# Shaping a minibinder against a toluene tolerance protein

Let's begin with the surface our binder covers. On this toluene tolerance protein from the canis group, helices and strands form a patch of methionines, isoleucines and aromatic rings, mixed with polar and charged side chains.

Here is the target: MINSYICRLFVISLLFLFNNAFAYDATEACREHVRPCYFIVALKNQVEITVRDIKDKAKMYAGIQSIVDRVLNIKDISRFVLGSYWNTMSADEQEKFISEYSKYIKRMYSKQLCKYSVYDMNILSIKSPKADHYLINTRLSHEKDVNNFLMVEFKLINTGNGFLLSDIKINSAISFSITQRSMIKNMISKQGIDGMISYFQLENASAKY

And here is our starting minibinder, with three helices: QREKLREQRREFLRAVFEQVIKQFKKNPPEYRKAYKQWRRQNGLDGDGDDDPDDQIAFFKSVIRQVAEFHFDEYFFE

A model of the two together, with the target as the first chain:
């Protein structure tokens, strides 16, 4: 049960995030799509604060994974990467896959967002290719090295209860979710559904953090 | 188990790399954009369109980026 003190801390944190988002909402690209812009800025700021303030590396990564757990569109990503194979899986296989895969993608996204936290983010454009879907094109740059930059496109989906992060595409390379779908298709074709699930169990068992 | 994981990761990267090449062949402007961006990141002059050593280095960087994003440990650590 959340008591009044915990609710007050949550409200203060939200107000702090909004104030910081206003400070960073100066680009022309955000003007037509203010809410998805604030979401990405707030996400980066939360990760940045976590990396700055938590010195124990294991606790720092756990903090980032907690942020990712709140913002990552695990349901949509998991369904997308399985495609038609979802319908060939038993209920037990589906539950086991979701359990293992959610651990895996939270960890992968957490590491990637940790990497991004050391860059300055410039939002270049926001496109809405269909209702409630947003593609946020960014340039992540290092302030003292103009050639040290990343081009990162974030995919957001507005669920009506807020935005969820649904994909990342780096340097015009193929997206994380499309790459994962290709990987999973290949593993199922060679090792079956059990072999594919076993792979993610092994990745999770081998994880340092 | 670690030997099996390494072989599965290698097989995965092989399959994904083939898909990346297919996508770039299908969309030459996207390939040129990514290659030019990679050249700027590495301090290289001009477009470098005919330098096979640079093209090989670019594709190796793509494999490294994929491994970095999809695995806890780099394929080429």

Every structure and outcome we discuss is computed, not measured. In each trial, a script makes substitutions in the baseline, the best design so far. The binder has 77 residues, so any higher residue number belongs to the target.

## Trial 1: Val16Tyr and Glu68Phe

On binder helix 1, Val16 rests against the target's Thr179. On helix 3, Glu68 forms a salt bridge with Lys115. The modeled complex suggests that these substitutions loosen binding, so the baseline stays.

Tyr16 still meets Thr179. Phe68 lies against Lys111, Gln112 and Lys115, but cannot form the salt bridge. The lost charge, the bulk at 16, or both may be responsible.

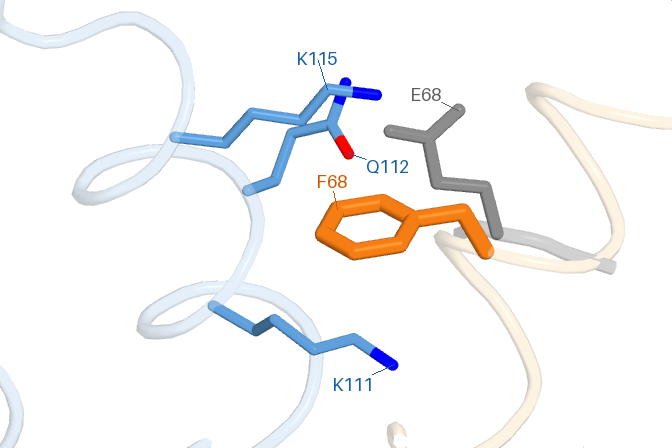
Glu68Phe beside Lys111, Gln112 and Lys115, with the old side chain gray, the new one orange and target residues blue. These views use one predicted model apiece and draw its polar contacts as dashes; some don't hold up in repeat predictions, and the text doesn't count them.

## Trial 2: Ala15Val and Lys33Arg

Ala15, on helix 1, touches the target's Asn186, while Lys33, on helix 2, only grazes Ser172. This variant is predicted to be affinity-neutral, and we leave it behind.

Val15 extends its reach to Ser182 and Met183, while Arg33 finds no lasting partner. Added contact does not guarantee a gain.

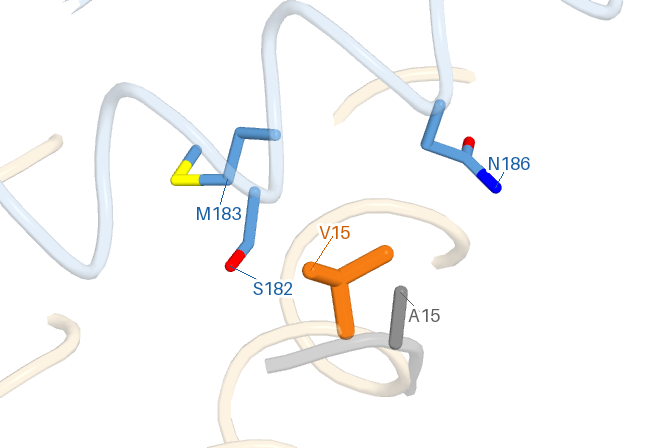
Ala15Val with the target's Ser182, Met183 and Asn186.

## Trial 3: Phe69Asn and Asp72Phe

Phe69, on helix 3, nestles among the target's Gln112, Ile168, Ile170 and Phe176. Asp72, in the following loop, touches Met108 and forms a salt bridge with Arg107, close to the negative Glu203. At a glance, the prediction is that this pair hurts binding.

Asn69 keeps only Phe176, and Phe72 leans on Lys111 instead. We have probably given up useful hydrophobic packing, a useful charge pairing, or both.

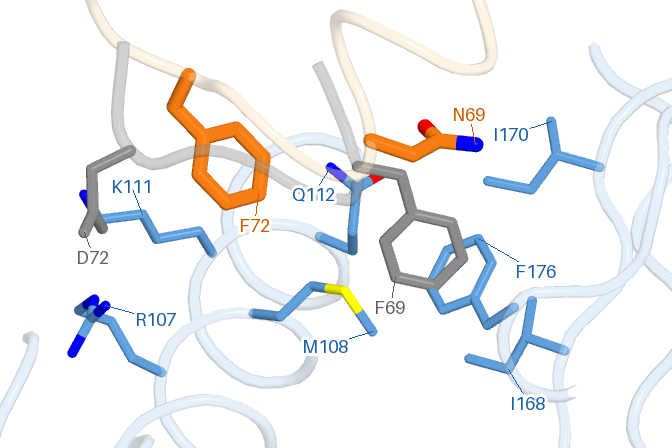
Phe69Asn and Asp72Phe with the target's Arg107, Lys111, Ile168, Ile170 and Phe176.

## Trial 4: Glu30Phe and Asp72Asn

Both acids form salt bridges with the target: Glu30, on helix 2, with Lys169, and Asp72 with Arg107. These substitutions leave the binder's predicted hold far looser than the baseline's.

Phe30 touches Ser172, and Asn72 hydrogen-bonds to Arg107, Glu203 and Ser206. Those contacts apparently cannot make up for the lost salt bridges and for Phe69 slipping off Ile168 and Ile170.

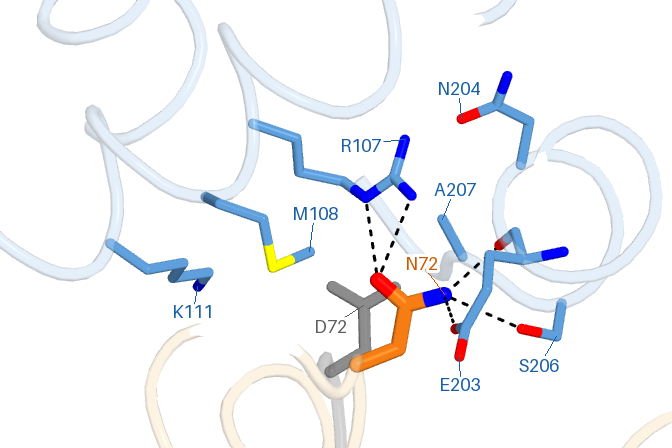
Asp72Asn with the target's Arg107, Glu203 and Ser206.

## Trial 5: Phe12Gln and Gln37Glu

Phe12, on helix 1, sits against the target's Met183. Gln37, on helix 2, brushes Phe149, Met151 and Asn171. According to the prediction, this variant binds better than the baseline, and we carry both substitutions forward.

Gln12 contacts Met187 as well as Met183, while Glu37 settles against Met151 and hydrogen-bonds to Ser172. The binder's His70 also reaches Met183. A flexible side chain may fit these methionines better than a ring does, though either substitution could explain the gain.

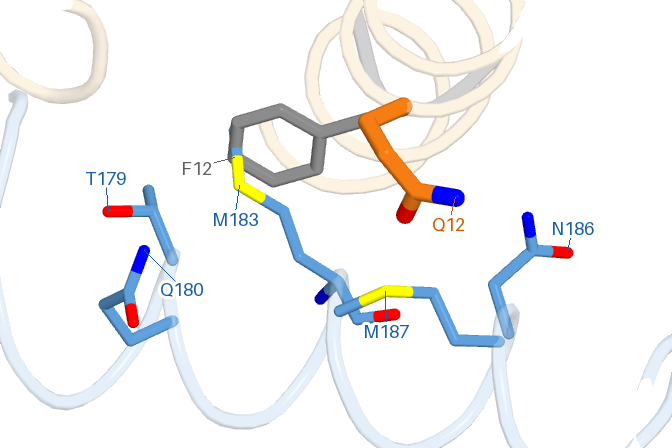
Phe12Gln with the target's Met183, Asn186 and Met187.

## Trial 6: Leu5Lys and Ala34Gly

Leu5, early in helix 1, lies against the target's Tyr199, Leu202 and Glu203. Ala34, on helix 2, skims Asn171, Ser172 and Ala173. The modeled complex suggests essentially unchanged binding, so we keep the baseline.

Lys5 has no stable contact, and Gly34 hardly reaches Asn171. The binder's Arg9 and Gln12 pick up Tyr199, which may compensate.

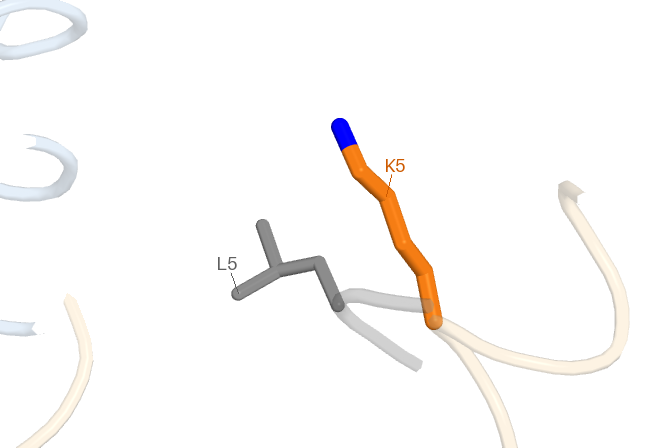
Leu5Lys, with the old binder laid onto the new pose and no target residue near enough to draw.

## Trial 7: Arg40Lys and His70Asn

Arg40, on helix 2, touches the target's Phe149 near the positive Arg139. His70, on helix 3, fits against Phe176, Thr179, Gln180 and Met183, hydrogen-bonding to the threonine and glutamine. This variant is computed to reduce affinity.

Lys40 retains Phe149. Asn70 preserves the hydrogen bonds but no longer packs against Thr179 or Gln180, so the histidine ring may supply a shape that a small amide lacks.

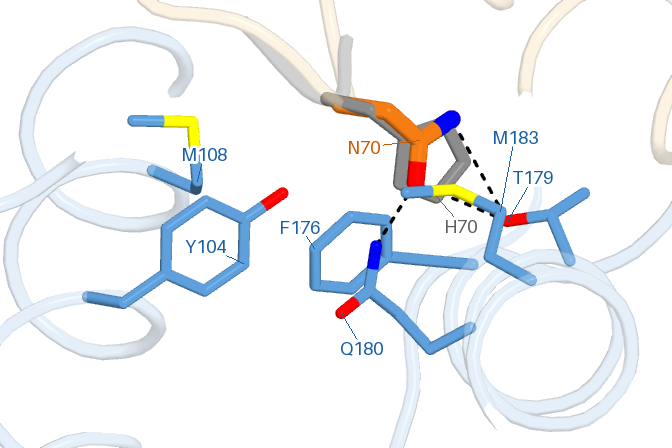
His70Asn with the target's Phe176, Thr179, Gln180 and Met183.

## Trial 8: Tyr31Phe and Gln41Ala

Both sit on helix 2. Tyr31 has no regular contact with the target, while Gln41 rests on Phe149 and hydrogen-bonds to its backbone and to Asn171. The pair leaves the modeled hold tighter, and both join the baseline.

Phe31 remains out of contact. Ala41 meets Asn147, forming a hydrogen bond through its own backbone. Perhaps the smaller residue lets the helix settle more comfortably, though Phe31 could act indirectly.

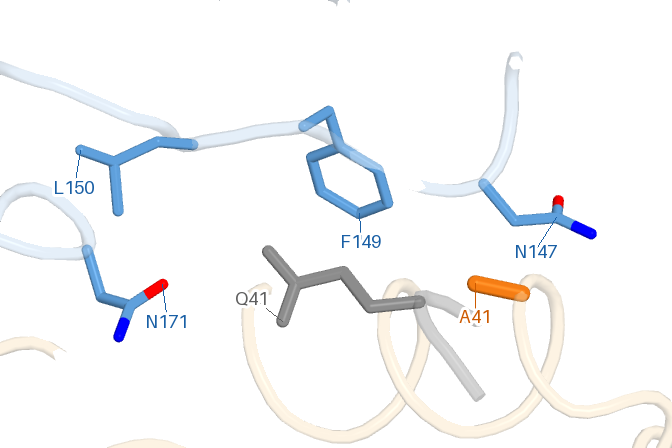
Gln41Ala with the target's Asn147, Phe149 and Asn171.

## Trial 9: Gln8Arg and Glu11Arg

Back on helix 1, Gln8 hydrogen-bonds to the target's Gln191 and touches Tyr199, and Glu11 forms a salt bridge with Lys190. The prediction has this variant binding worse than the baseline.

Arg8 keeps its partners and adds a hydrogen bond to the backbone of Gly195. Arg11 loses Lys190 and merely grazes Gln191. Reversing the charge opposite a lysine is the likelier cost.

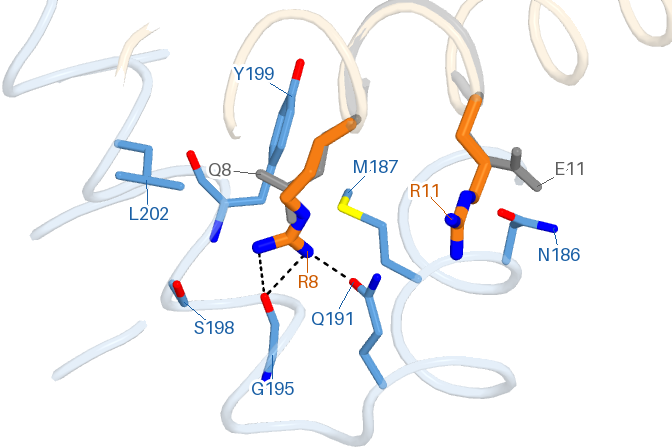
Gln8Arg and Glu11Arg with the target's Gln191, Gly195 and Tyr199.

## Trial 10: Phe69Met and His70Asn

These neighboring rings share the target's Phe176, with Phe69 also against Ile168 and Ile170, and His70 against Thr179 and Gln180. According to the prediction, this variant binds far worse than the baseline.

Met69 keeps the phenylalanine's partners, while Asn70 again loses packing on Thr179 and Gln180. Touching the same residues may not mean filling the same space, but we cannot divide the cost between the substitutions.

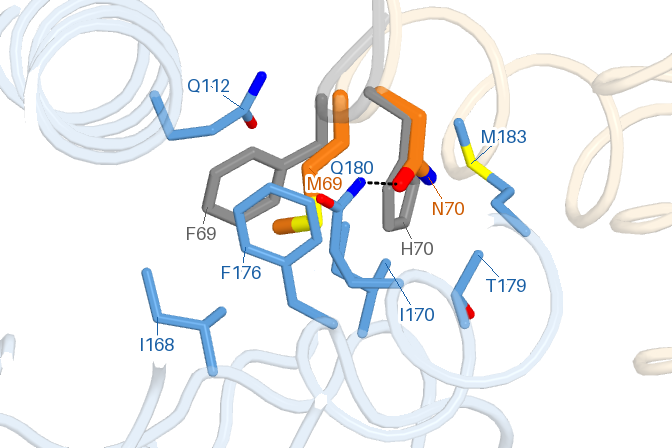
Phe69Met and His70Asn with the target's Ile168, Ile170, Phe176 and Gln180.

## Trial 11: Phe71Leu and Asp72Glu

In the loop after helix 3, Phe71 rests on the target's Met183 and Asp72 pairs with Arg107. Both hydrogen-bond through their backbones to Lys111. The modeled complex suggests that these substitutions loosen binding greatly.

Leu71 loses Met183, and both backbone bonds disappear, although Glu72 keeps the salt bridge. Charge alone seems insufficient, and the loop's geometry probably matters too.

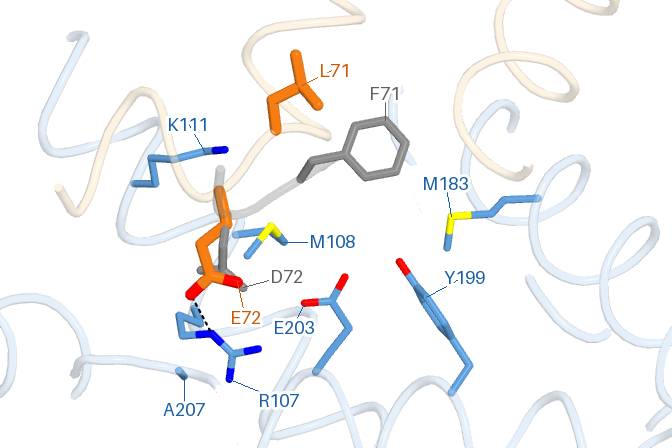
Phe71Leu and Asp72Glu with the target's Arg107, Lys111 and Met183.

## Trial 12: Gln23Ala and Glu37Trp

Gln23, on helix 1, lies against the target's Ile174 and Ile178 and hydrogen-bonds to Thr179 and the backbone of Ser175. Glu37 now touches Phe149 and forms a salt bridge with Arg139. This is predicted to be an affinity-reducing change.

Ala23 scarcely reaches the target, and Trp37 covers Phe149 and Met151 without the salt bridge. The big ring apparently cannot offset the missing polar interactions.

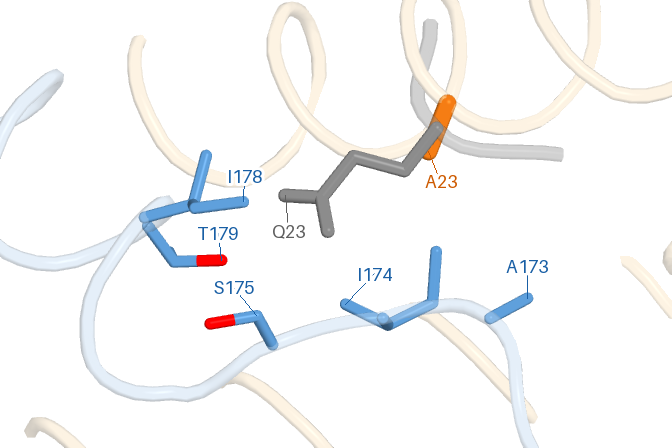
Gln23Ala with the target's Ile174, Ser175, Ile178 and Thr179.

## Trial 13: His70Asn and Asp72Glu

Recall that His70 fits among the target's Phe176, Thr179, Gln180 and Met183, while Asp72 engages Arg107, Met108 and Lys111. In brief, this pair seems to hurt predicted binding badly.

Asn70 keeps its hydrogen bonds but packs only against Phe176. Glu72 keeps the salt bridge but loses Met108 and Lys111. Similar chemistry with a different shape appears to be a poor replacement here.

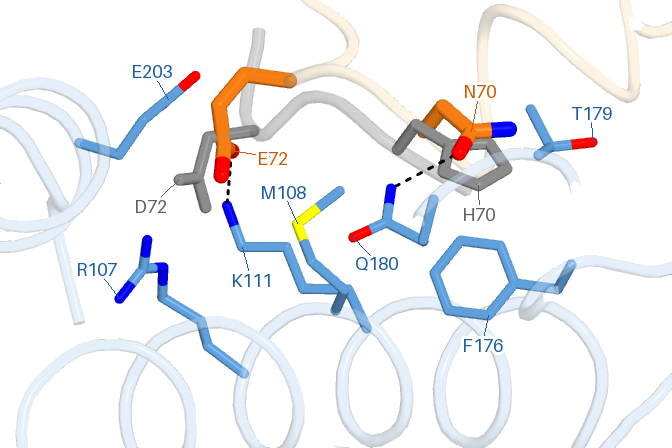
His70Asn and Asp72Glu with the target's Arg107, Met108, Phe176 and Gln180.

## Trial 14: Ala15Gly and Phe71Leu

Ala15 and Phe71 both touch the target's Met183. Shrinking them leaves the computed hold far looser.

The binder's placement is too uncertain for us to read new contacts. Glycine may destabilize helix 1, and both substitutions could weaken packing around Met183, but that is conjecture.

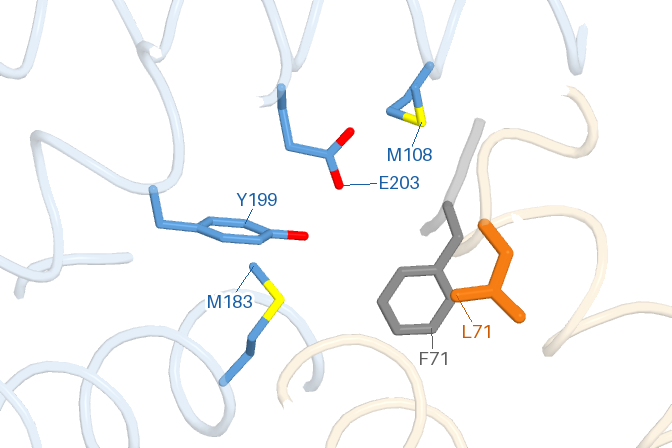
Phe71Leu with the target's Met108, Met183, Tyr199 and Glu203.

## Trial 15: Val16Phe and Arg40Tyr

In this baseline, Val16 only brushes the target's Thr179 and Met183, and Arg40 sits near the like-charged Arg139. According to the prediction, this variant binds far worse.

Phe16 presses against Thr179 and Met183, and Tyr40 removes the repulsion while skimming Phe149. Yet the binder's Phe24, Ala34 and Glu37 lose contacts with Ile174, Asn171 and Phe149, respectively. A ring at 16 may shift the binder, which would also fit the earlier tyrosine result.

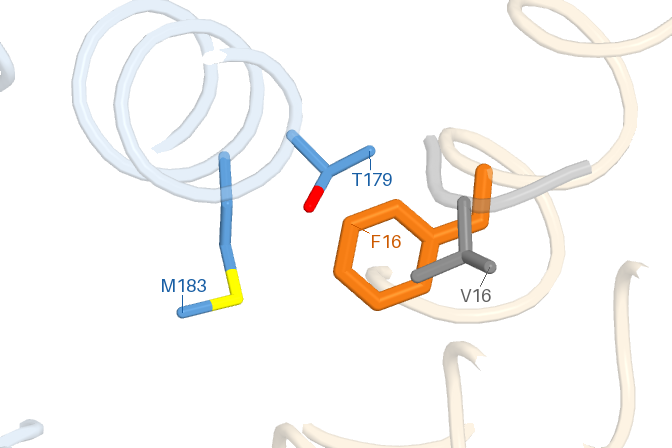
Val16Phe with the target's Thr179 and Met183.

## Trial 16: Ala15Val and Glu68Asp

Ala15 touches the target's Met183. Glu68 forms a salt bridge with Lys115, and its backbone hydrogen-bonds to Lys111 and Gln112. The modeled complex suggests that this pair tightens binding, and we keep both.

Val15 spans Ser182, Met183 and Asn186, and the binder's Glu11 and Gln12 gain hydrogen bonds to Asn186. Asp68 preserves the glutamate's interactions with a shorter, less flexible side chain. Since Ala15Val brings no gain alongside Lys33Arg, the benefit may depend on Asp68 or on the changed baseline.

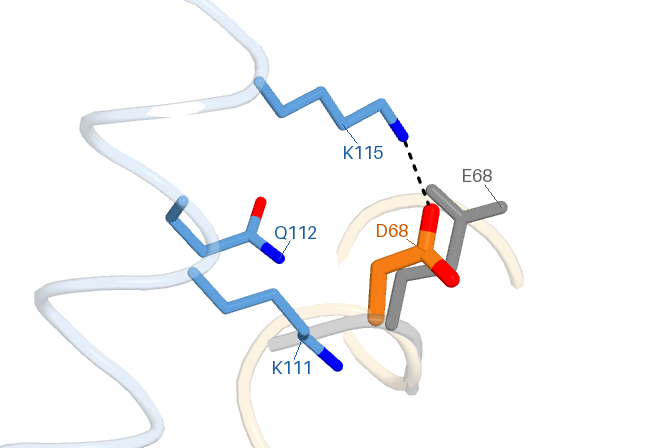
Glu68Asp with the target's Lys111, Gln112 and Lys115.

## Phe12Gln, Ala15Val, Tyr31Phe, Gln37Glu, Gln41Ala and Glu68Asp together

These substitutions give our best design, with a confidently modeled interface and far better predicted binding than the start.

Here is its sequence: QREKLREQRREQLRVVFEQVIKQFKKNPPEFRKAYKEWRRANGLDGDGDDDPDDQIAFFKSVIRQVADFHFDEYFFE

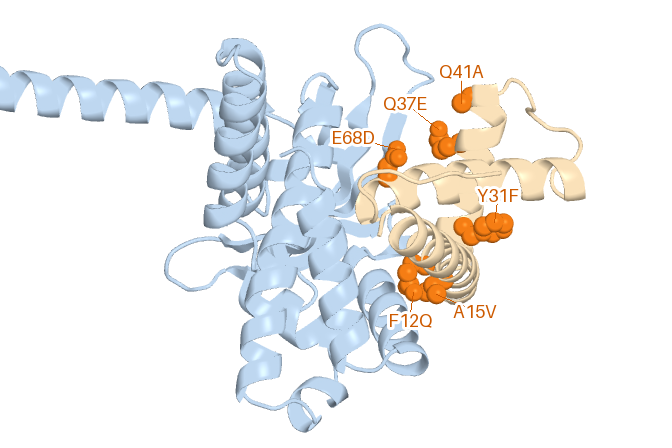
The whole final complex, with the target pale blue, the binder pale orange and side chains that differ from the start as orange spheres.

So what does this target want? Because the substitutions come in pairs, our answer for each position is an inference. Above all, the predictions favor keeping binder positions 69 to 72: phenylalanine against the target's Ile168, Ile170 and Phe176, histidine that both packs and hydrogen-bonds at Gln180, phenylalanine on Met183, and aspartate at Arg107.

Around that core, they favor acids at 11, 37 and 68, facing Lys190, Arg139 and Lys115. They also favor glutamines at 12 and 23, which combine packing with hydrogen bonds, a compact valine at 15, and a small residue at 41.

Finally, the predictions favor avoiding aromatic bulk at 16, the loss or reversal of those acidic charges, and even conservative substitutions from 69 to 72, where shape appears to count as much as chemistry.